# Designing a minibinder for a YhcH/YjgK/YiaL family protein

How does a binder grip a surface made mostly of loops, where small, nonpolar side chains lie among charged ones? Covering nonpolar surface is generally favorable, but taking water away from a charge is costly unless a polar partner replaces it. That is the problem posed by this site on a YhcH/YjgK/YiaL family protein from Eubacteriales.

Target sequence: MIYDHRSNLLSYRGLSPLFDLALRYLEKTDLTTLEAGKYPIDGDSVFVLIQAPCTRSRTESRWESHQRYIDIQYLISGREQIGFQNTGLLTVEESYDTDRDIAFYRDNGQGFFVPMVPESFVVCFPQDAHMPLVCADTPEPIKKAVIKIKIPEGNS

Starting minibinder, 90 residues: GKEEEVLRIVEELKKDKNRSEEELKEAAREMAKILAEDEDLTEKEIDIAALWIYYHYEYNKYRLSPKQIAKDIVRIFKWYVKEARKKRAR

In silico complex, binder last:
């Protein structure tokens, strides 16, 4: 996993051409002006979801992972905690769904949480189980971008 | 109240997994109008609020209960009213 500030965004270049495309999009786009939607960057290989979801307590939140896409989760406004741990430490609760590209895991009371503030981002790889949308204080709406970056077939 | 009406709409939406995008957007606009009854929003602002509601439902319909979704929709609407006021002040 990666947790950093947008000022260091381009230091992560070189992982893949599609990942670099996502980094350049985040650098050049004023995300504060975008309304809710799904916006293609490169067809279905790279796209961004602009969302205003609600944060909730850890007990109302779930551990999840993805296999076909890497996430860049970028906080535009508000506050969020995101939990992380390796999927190998968790018990599967809902098996991987190929149509939704998601698996869910039972909370084991473990993991570490990163404090998201505006212009913070995380990168979630397939081995990174993550618990997004945990409230920093009380439940509230946030605005975030989630960029999905397709993983080449050779990395499965 | 308004929260109960929103919950009723969300419950009805979740009964049919084959609803069209157009039907879902129409229901989101209905919910935005219910919530906007006591708010000083333009029709354009109600359409934008409906867009945030629609995408919240679409991404969470298999993840959250109808009660959680309806509660979130009310919170998202209140958040959007504050955002619309900020834009008017600029």
């Amino acid at each position: 996993m990666i947790y950093d500030h947008r000022s260091n965004l381009l230091s992560y270049r070189g992982l893949s051409p599609l990942f670099d495309l996502a980094l350049r999009y985040l650098e050049k786009t004023d995300l504060t002006t975008l309304e809710a939607g799904k916006y293609p960057i490169d067809g279905d290989s790279v796209f961004v979801l602009i969302q205003a979801p609600c944060t909730r307590s850890r007990t109302e939140s779930r551990w999840e992972s993805h296999q076909r896409y890497i996430d860049i989760q970028y906080l535009i406004s508000g506050r969020e905690q995101i939990g992380f741990q390796n999927t190998g430490l968790l018990t599967v609760e809902e098996s991987y769904d190929t149509d939704r590209d998601i698996a869910f895991y039972r909370d084991n009371g473990q993991g570490f949480f990163v404090p998201m503030v505006p212009e913070s981002f995380v990168v979630c790889f397939p081995q990174d189980a993550h618990m997004p949308l945990v409230c920093a204080d009380t439940p509230e709406p946030i605005k975030k971008a989630v960029i999905k970056i397709k993983i080449p077939e050779g990395n499965s | 109240g308004k929260e109960e009406e929103v919950l009723r709409i969300v419950e009805e939406l979740k009964k049919d997994k084959n609803r069209s995008e157009e039907e879902l957007k129409e229901a989101a606009r209905e919910m935005a109008k219910i919530l906007a009854e006591d708010e000083d929003l333009t029709e354009k602002e109600i359409d934008i609020a409906a867009l945030w509601i629609y995408y919240h439902y679409e991404y969470n319909k298999y993840r959250l209960s109808p009660k959680q979704i309806a509660k979130d929709i009310v919170r998202i609407f209140k958040w959007y009213v504050k955002e619309a006021r900020k834009k008017r002040a600029r």

All structures and effects on binding here are computed, and none has been tested by experiment. Each trial makes one substitution in the baseline, the best binder so far.

1. Binder His56, in helix 3, grazes target Pro53 and is changed to Arg. The His56 to Arg variant is predicted to bind the target far worse, so His stays. No reliable bound structure emerges, and the loss of so slight a contact does not explain the result. A longer, positively charged side chain may be hard to accommodate here.

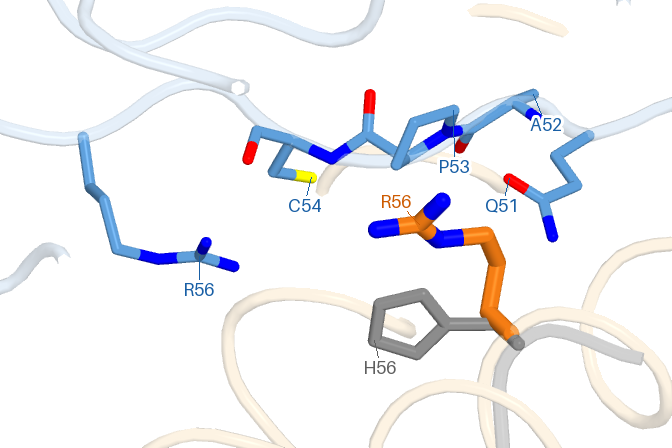
Binder His56 to Arg, overlaid on the baseline pose near target Pro53 and Arg56, with the old side chain gray, the new one orange and target residues blue. In every panel, a dashed line is a polar contact in that particular model; the discussion ignores those that don't recur across predictions.

2. Binder Tyr55, also in helix 3, lies against target Ala36 and Gly37. Compared with the baseline, Tyr55 to His produces looser predicted binding and is dropped. The variant cannot be placed on the target with confidence. Alanine and glycine leave the backbone accessible, and a broad tyrosine ring probably covers it better than the smaller, more polar histidine.

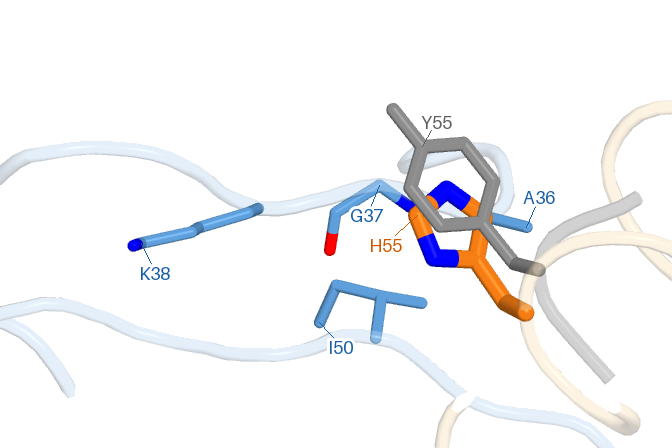
Binder Tyr55 to His, beside target Ala36, Gly37 and Lys38.

3. Binder Ile48 in helix 3 only brushes target Glu35. For the Ile48 to Met variant, we'd expect binding on par with the baseline's, and Ile is retained. Methionine rests more fully against that glutamate, but extra nonpolar contact with a charged residue apparently offers little.

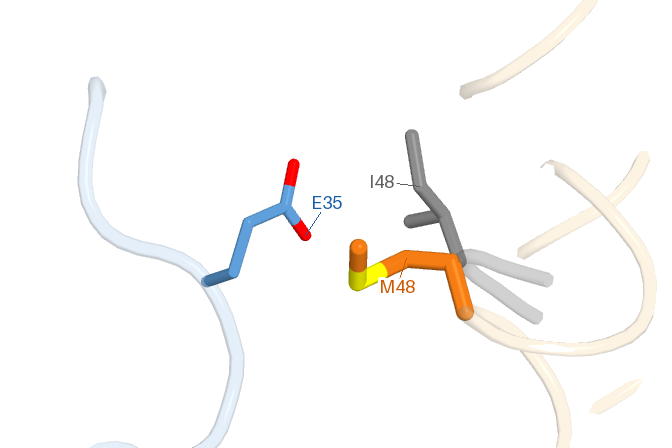
Binder Ile48 to Met, beside target Glu35.

4. Binder Trp79, in helix 4, sits against target Ala52 and Pro141. With Trp79 to Phe, the binder is a far weaker predicted hit than the baseline, so Trp remains. The bound arrangement becomes uncertain. Aromatic rings pair well with proline, but a single ring may be too small to span this patch as tryptophan does.

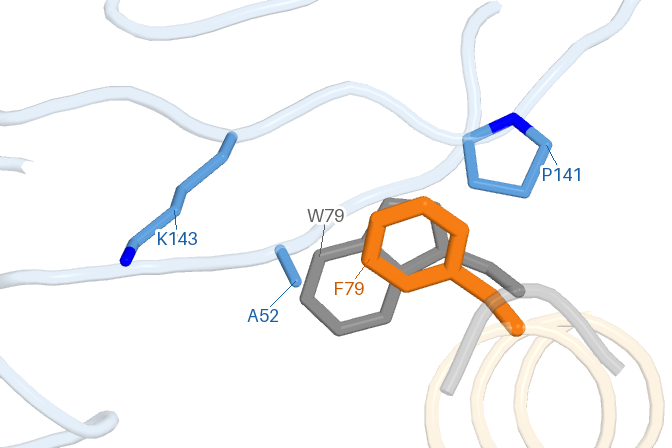
Binder Trp79 to Phe, with target Ala52, Pro141 and Lys143.

5. Binder Trp52 in helix 3 hydrogen-bonds to target Glu35 and packs against target Glu35, Ala36, Ile50, Gln51, Ala52 and Lys143. Trp52 to Ala seems to diminish predicted affinity sharply and is discarded. No convincing complex is obtained. A methyl group can supply neither the ring's surface nor its hydrogen bond, and both losses probably matter.

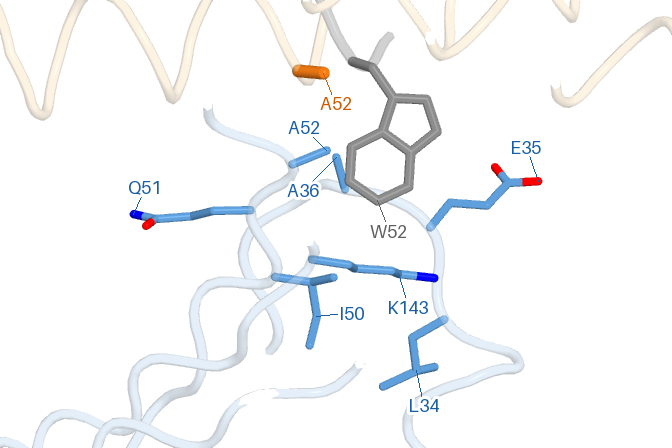
Binder Trp52 to Ala, among target Glu35, Ala36, Gln51, Ala52 and Lys143.

6. Binder Arg75 in helix 4 leans on target Cys54 and Pro141. The Arg75 to Met variant is predicted to bind the target better and becomes the baseline. Methionine keeps those contacts and adds target Glu140, while binder Ile48 now settles against target Glu35. Arginine forms no salt bridge here, so a flexible, uncharged chain plausibly provides the packing without the cost of partly burying a charge.

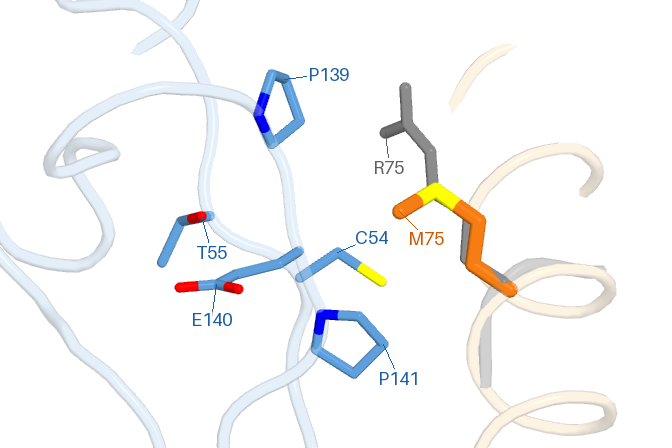
Binder Arg75 to Met, with target Cys54, Glu140 and Pro141.

7. Binder Tyr55, which covers target Ala36 and Gly37, is changed to Gln. Against the new baseline, this substitution produces looser modelled binding, so Tyr stays. Glutamine touches target Ala36 and Gln51 and hydrogen-bonds to the backbone of target Ile50. However, it leaves target Gly37, and binder Tyr59 loses contact with target Leu49. The added hydrogen bond apparently cannot make up for the ring's coverage, consistent with the histidine result.

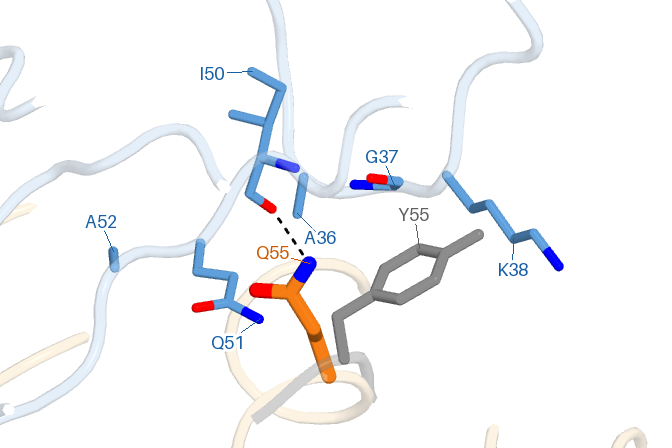
Binder Tyr55 to Gln, with target Ala36, Gly37, Ile50 and Gln51.

8. In this baseline, binder Trp79 contacts target Ala52, Pro141 and Lys143. For the Trp79 to Tyr variant, we'd expect binding to be much weaker than the baseline's, and it is set aside. Its position on the target is unresolved. Since Phe and Tyr both fare badly, the size and shape of tryptophan's fused rings seem to matter beyond aromatic character alone.

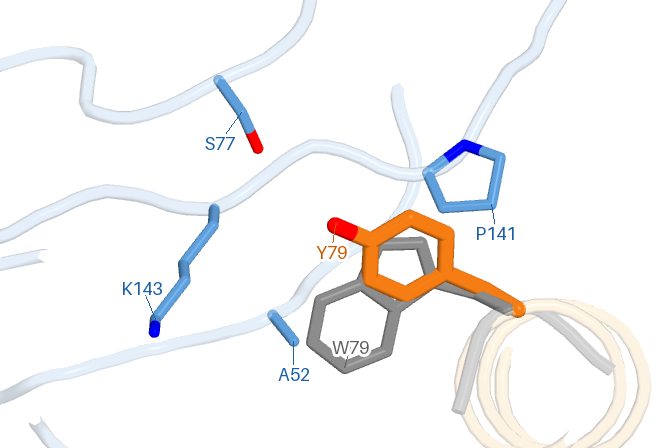
Binder Trp79 to Tyr, with target Ala52, Pro141 and Lys143.

9. Binder Leu51 in helix 3 makes only glancing contact with target Ala36. The binder with Leu51 to Phe is a weaker predicted hit than the baseline, so Leu is kept. Phenylalanine touches that alanine just as lightly, and binder Tyr59 again loses target Leu49. The bulkier ring may disturb nearby packing, though its own contacts do not explain the decline.

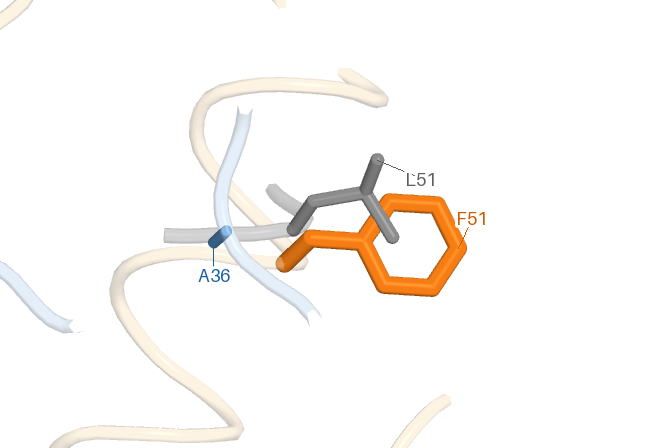
Binder Leu51 to Phe, beside target Ala36.

10. Binder Asp72 in helix 4 rests on target Cys54 and forms a salt bridge with target Arg56. Asp72 to Gln seems to diminish computed affinity greatly and is not carried forward. There is no dependable structure to inspect. Glutamine is polar but longer and neutral, so the missing charge pair is a likely cause.

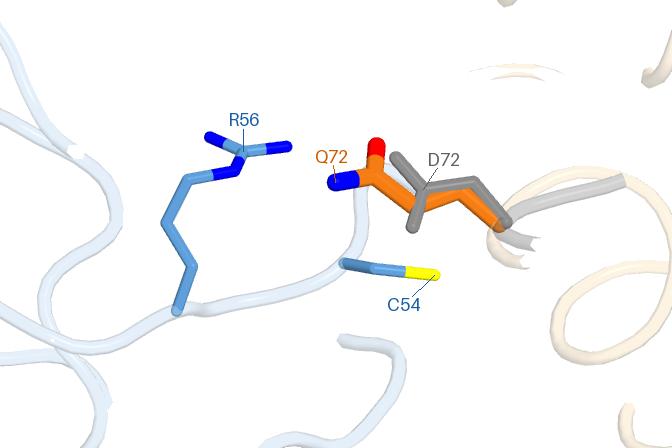
Binder Asp72 to Gln, overlaid on the baseline pose beside target Cys54 and Arg56.

11. Binder Met75 fits against target Cys54, Glu140 and Pro141. The Met75 to Phe variant is predicted to bind the target far worse, so Met remains. Its binding geometry is uncertain. Nonpolar character alone appears insufficient here: methionine can bend to follow the surface, whereas a rigid ring may crowd it.

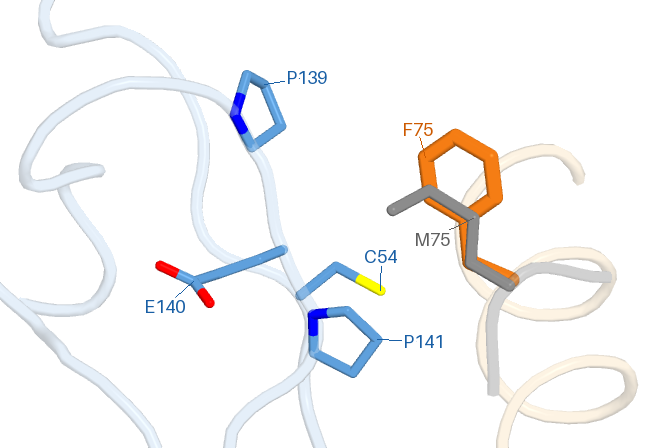
Binder Met75 to Phe, with target Cys54, Pro139, Glu140 and Pro141.

12. Binder Trp52, with its broad packing and hydrogen bond to target Glu35, is changed to Tyr. Compared with the baseline, Trp52 to Tyr produces tighter predicted binding and is adopted alongside Met75. Tyrosine keeps the hydrogen bond and the packing against target Glu35, Ala36 and Ala52, but gives up target Ile50, Gln51 and Lys143. The contacts alone do not explain the gain. Perhaps the smaller ring fits more comfortably while preserving the interactions that alanine cannot make.

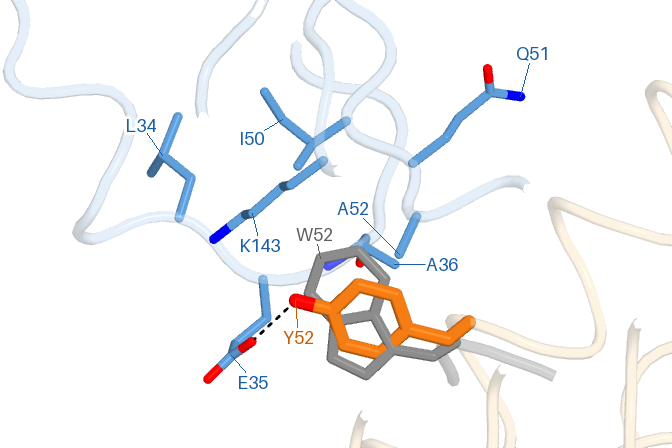
Binder Trp52 to Tyr, among target Glu35, Ala36, Ile50, Gln51, Ala52 and Lys143.

13. Binder Asp72, the neighbor of target Cys54 and charge partner of target Arg56, is changed to Ile. For this variant, we'd expect binding to be far weaker than the baseline's, so Asp stays. No trustworthy placement results. Polar and nonpolar replacements have both done poorly, which points toward their shared lack of negative charge.

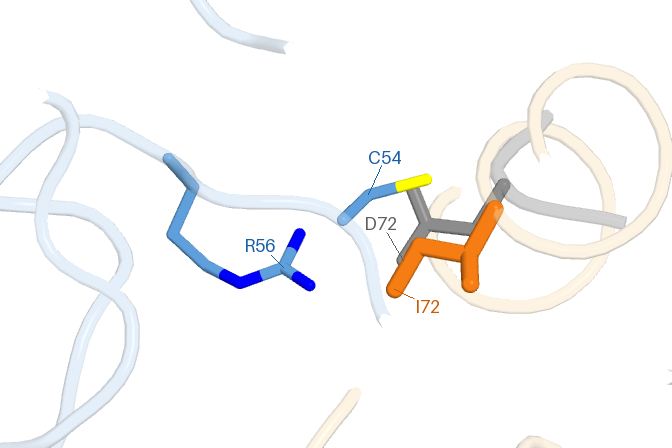
Binder Asp72 to Ile, overlaid on the baseline pose beside target Cys54 and Arg56.

14. Binder Lys87 in helix 4 forms a salt bridge with target Glu35. With Lys87 to Ser, the binder is predicted to be a comparable hit to the baseline, which keeps Lys. Serine makes no lasting contact with the target. Salt bridges need not be equally valuable: this one may add little because it lies near the binder's end, where water could readily replace it.

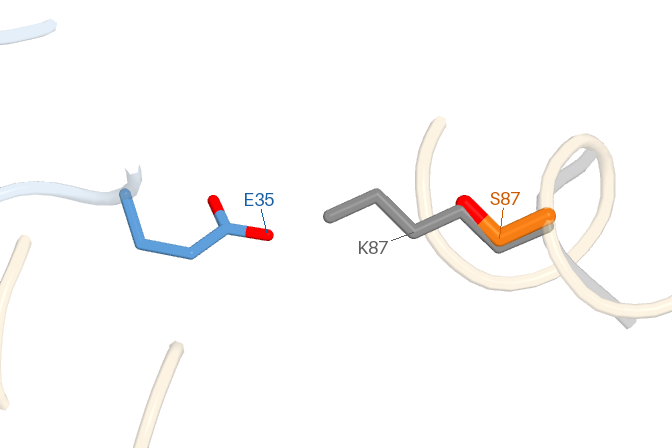
Binder Lys87 to Ser, with target Glu35.

15. Binder Asn60 in helix 3 has no persistent contact with the target. Asn60 to Gln seems to enhance predicted affinity and joins the baseline. Glutamine carries the same amide on a chain one carbon longer, and just reaches target Arg56 and Leu133. That reach may help, although such faint contacts are an incomplete explanation.

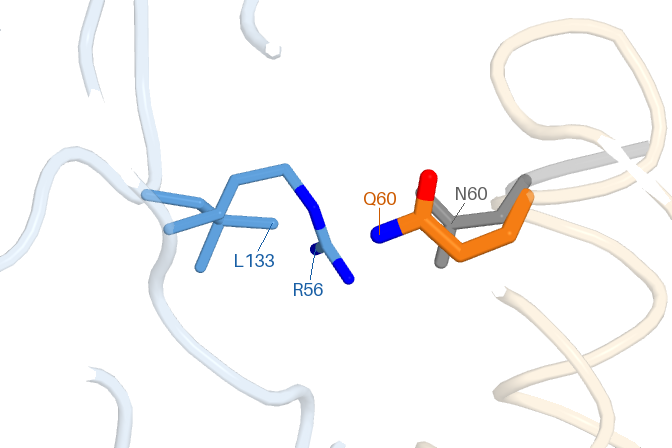
Binder Asn60 to Gln, with target Arg56 and Leu133.

16. Binder Tyr52 hydrogen-bonds to target Glu35 and lies against target Glu35, Ala36 and Ala52. Relative to the baseline, Tyr52 to Phe produces looser predicted binding, so Tyr is retained. Phenylalanine keeps the packing and adds target Gln51, while binder Met75 gains target Pro139, but the hydrogen bond disappears. Because the substitution removes only a hydroxyl, that bond is the likeliest source of tyrosine's advantage.

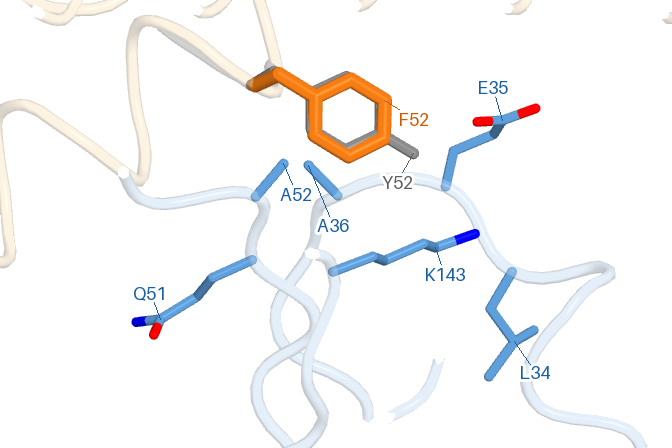
Binder Tyr52 to Phe, among target Glu35, Ala36, Gln51 and Ala52.

The best design overall combines Arg75 to Met, Trp52 to Tyr and Asn60 to Gln. It is predicted to bind far better than the starting design, and its interface is modelled with confidence.

Final sequence: GKEEEVLRIVEELKKDKNRSEEELKEAAREMAKILAEDEDLTEKEIDIAALYIYYHYEYQKYRLSPKQIAKDIVMIFKWYVKEARKKRAR

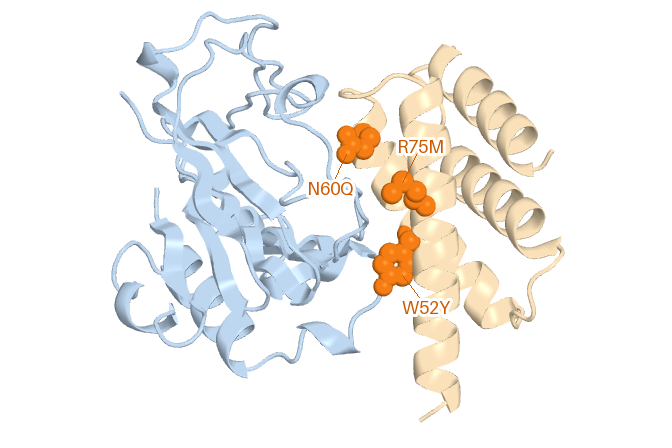
The whole final complex, with the target pale blue, the binder pale orange and the substituted binder side chains Tyr52, Gln60 and Met75 as orange spheres.

The predictions favor a binder that covers this target's small residues with well-fitted rings and supplies partners for particular charges. On binder helix 3, position 52 calls for an aromatic side chain that can donate a hydrogen bond to target Glu35, with Tyr the best of those tried. Position 55 favors Tyr over target Ala36 and Gly37, and in the final model this residue also hydrogen-bonds to the backbone of target Lys38. Gln is preferred to Asn at binder position 60, for less certain reasons.

On binder helix 4, the favored set is negatively charged Asp72 opposite target Arg56, flexible Met75 against target Cys54 and Pro141, and large Trp79 across target Ala52, Pro141 and Lys143. In the connecting loop, binder Arg63 pairs with target Glu64, although no trial tests its importance. Binder positions 48 and 87 tolerate the substitutions tried.

In the binder, the predictions argue against smaller rings at 79, neutral residues at 72, His or Gln at 55, Phe at 51 or 75, Arg at 56, and losing the hydrogen-bond donor at 52. They favor matching each side chain's shape and chemistry to its patch of the target over simply adding contacts.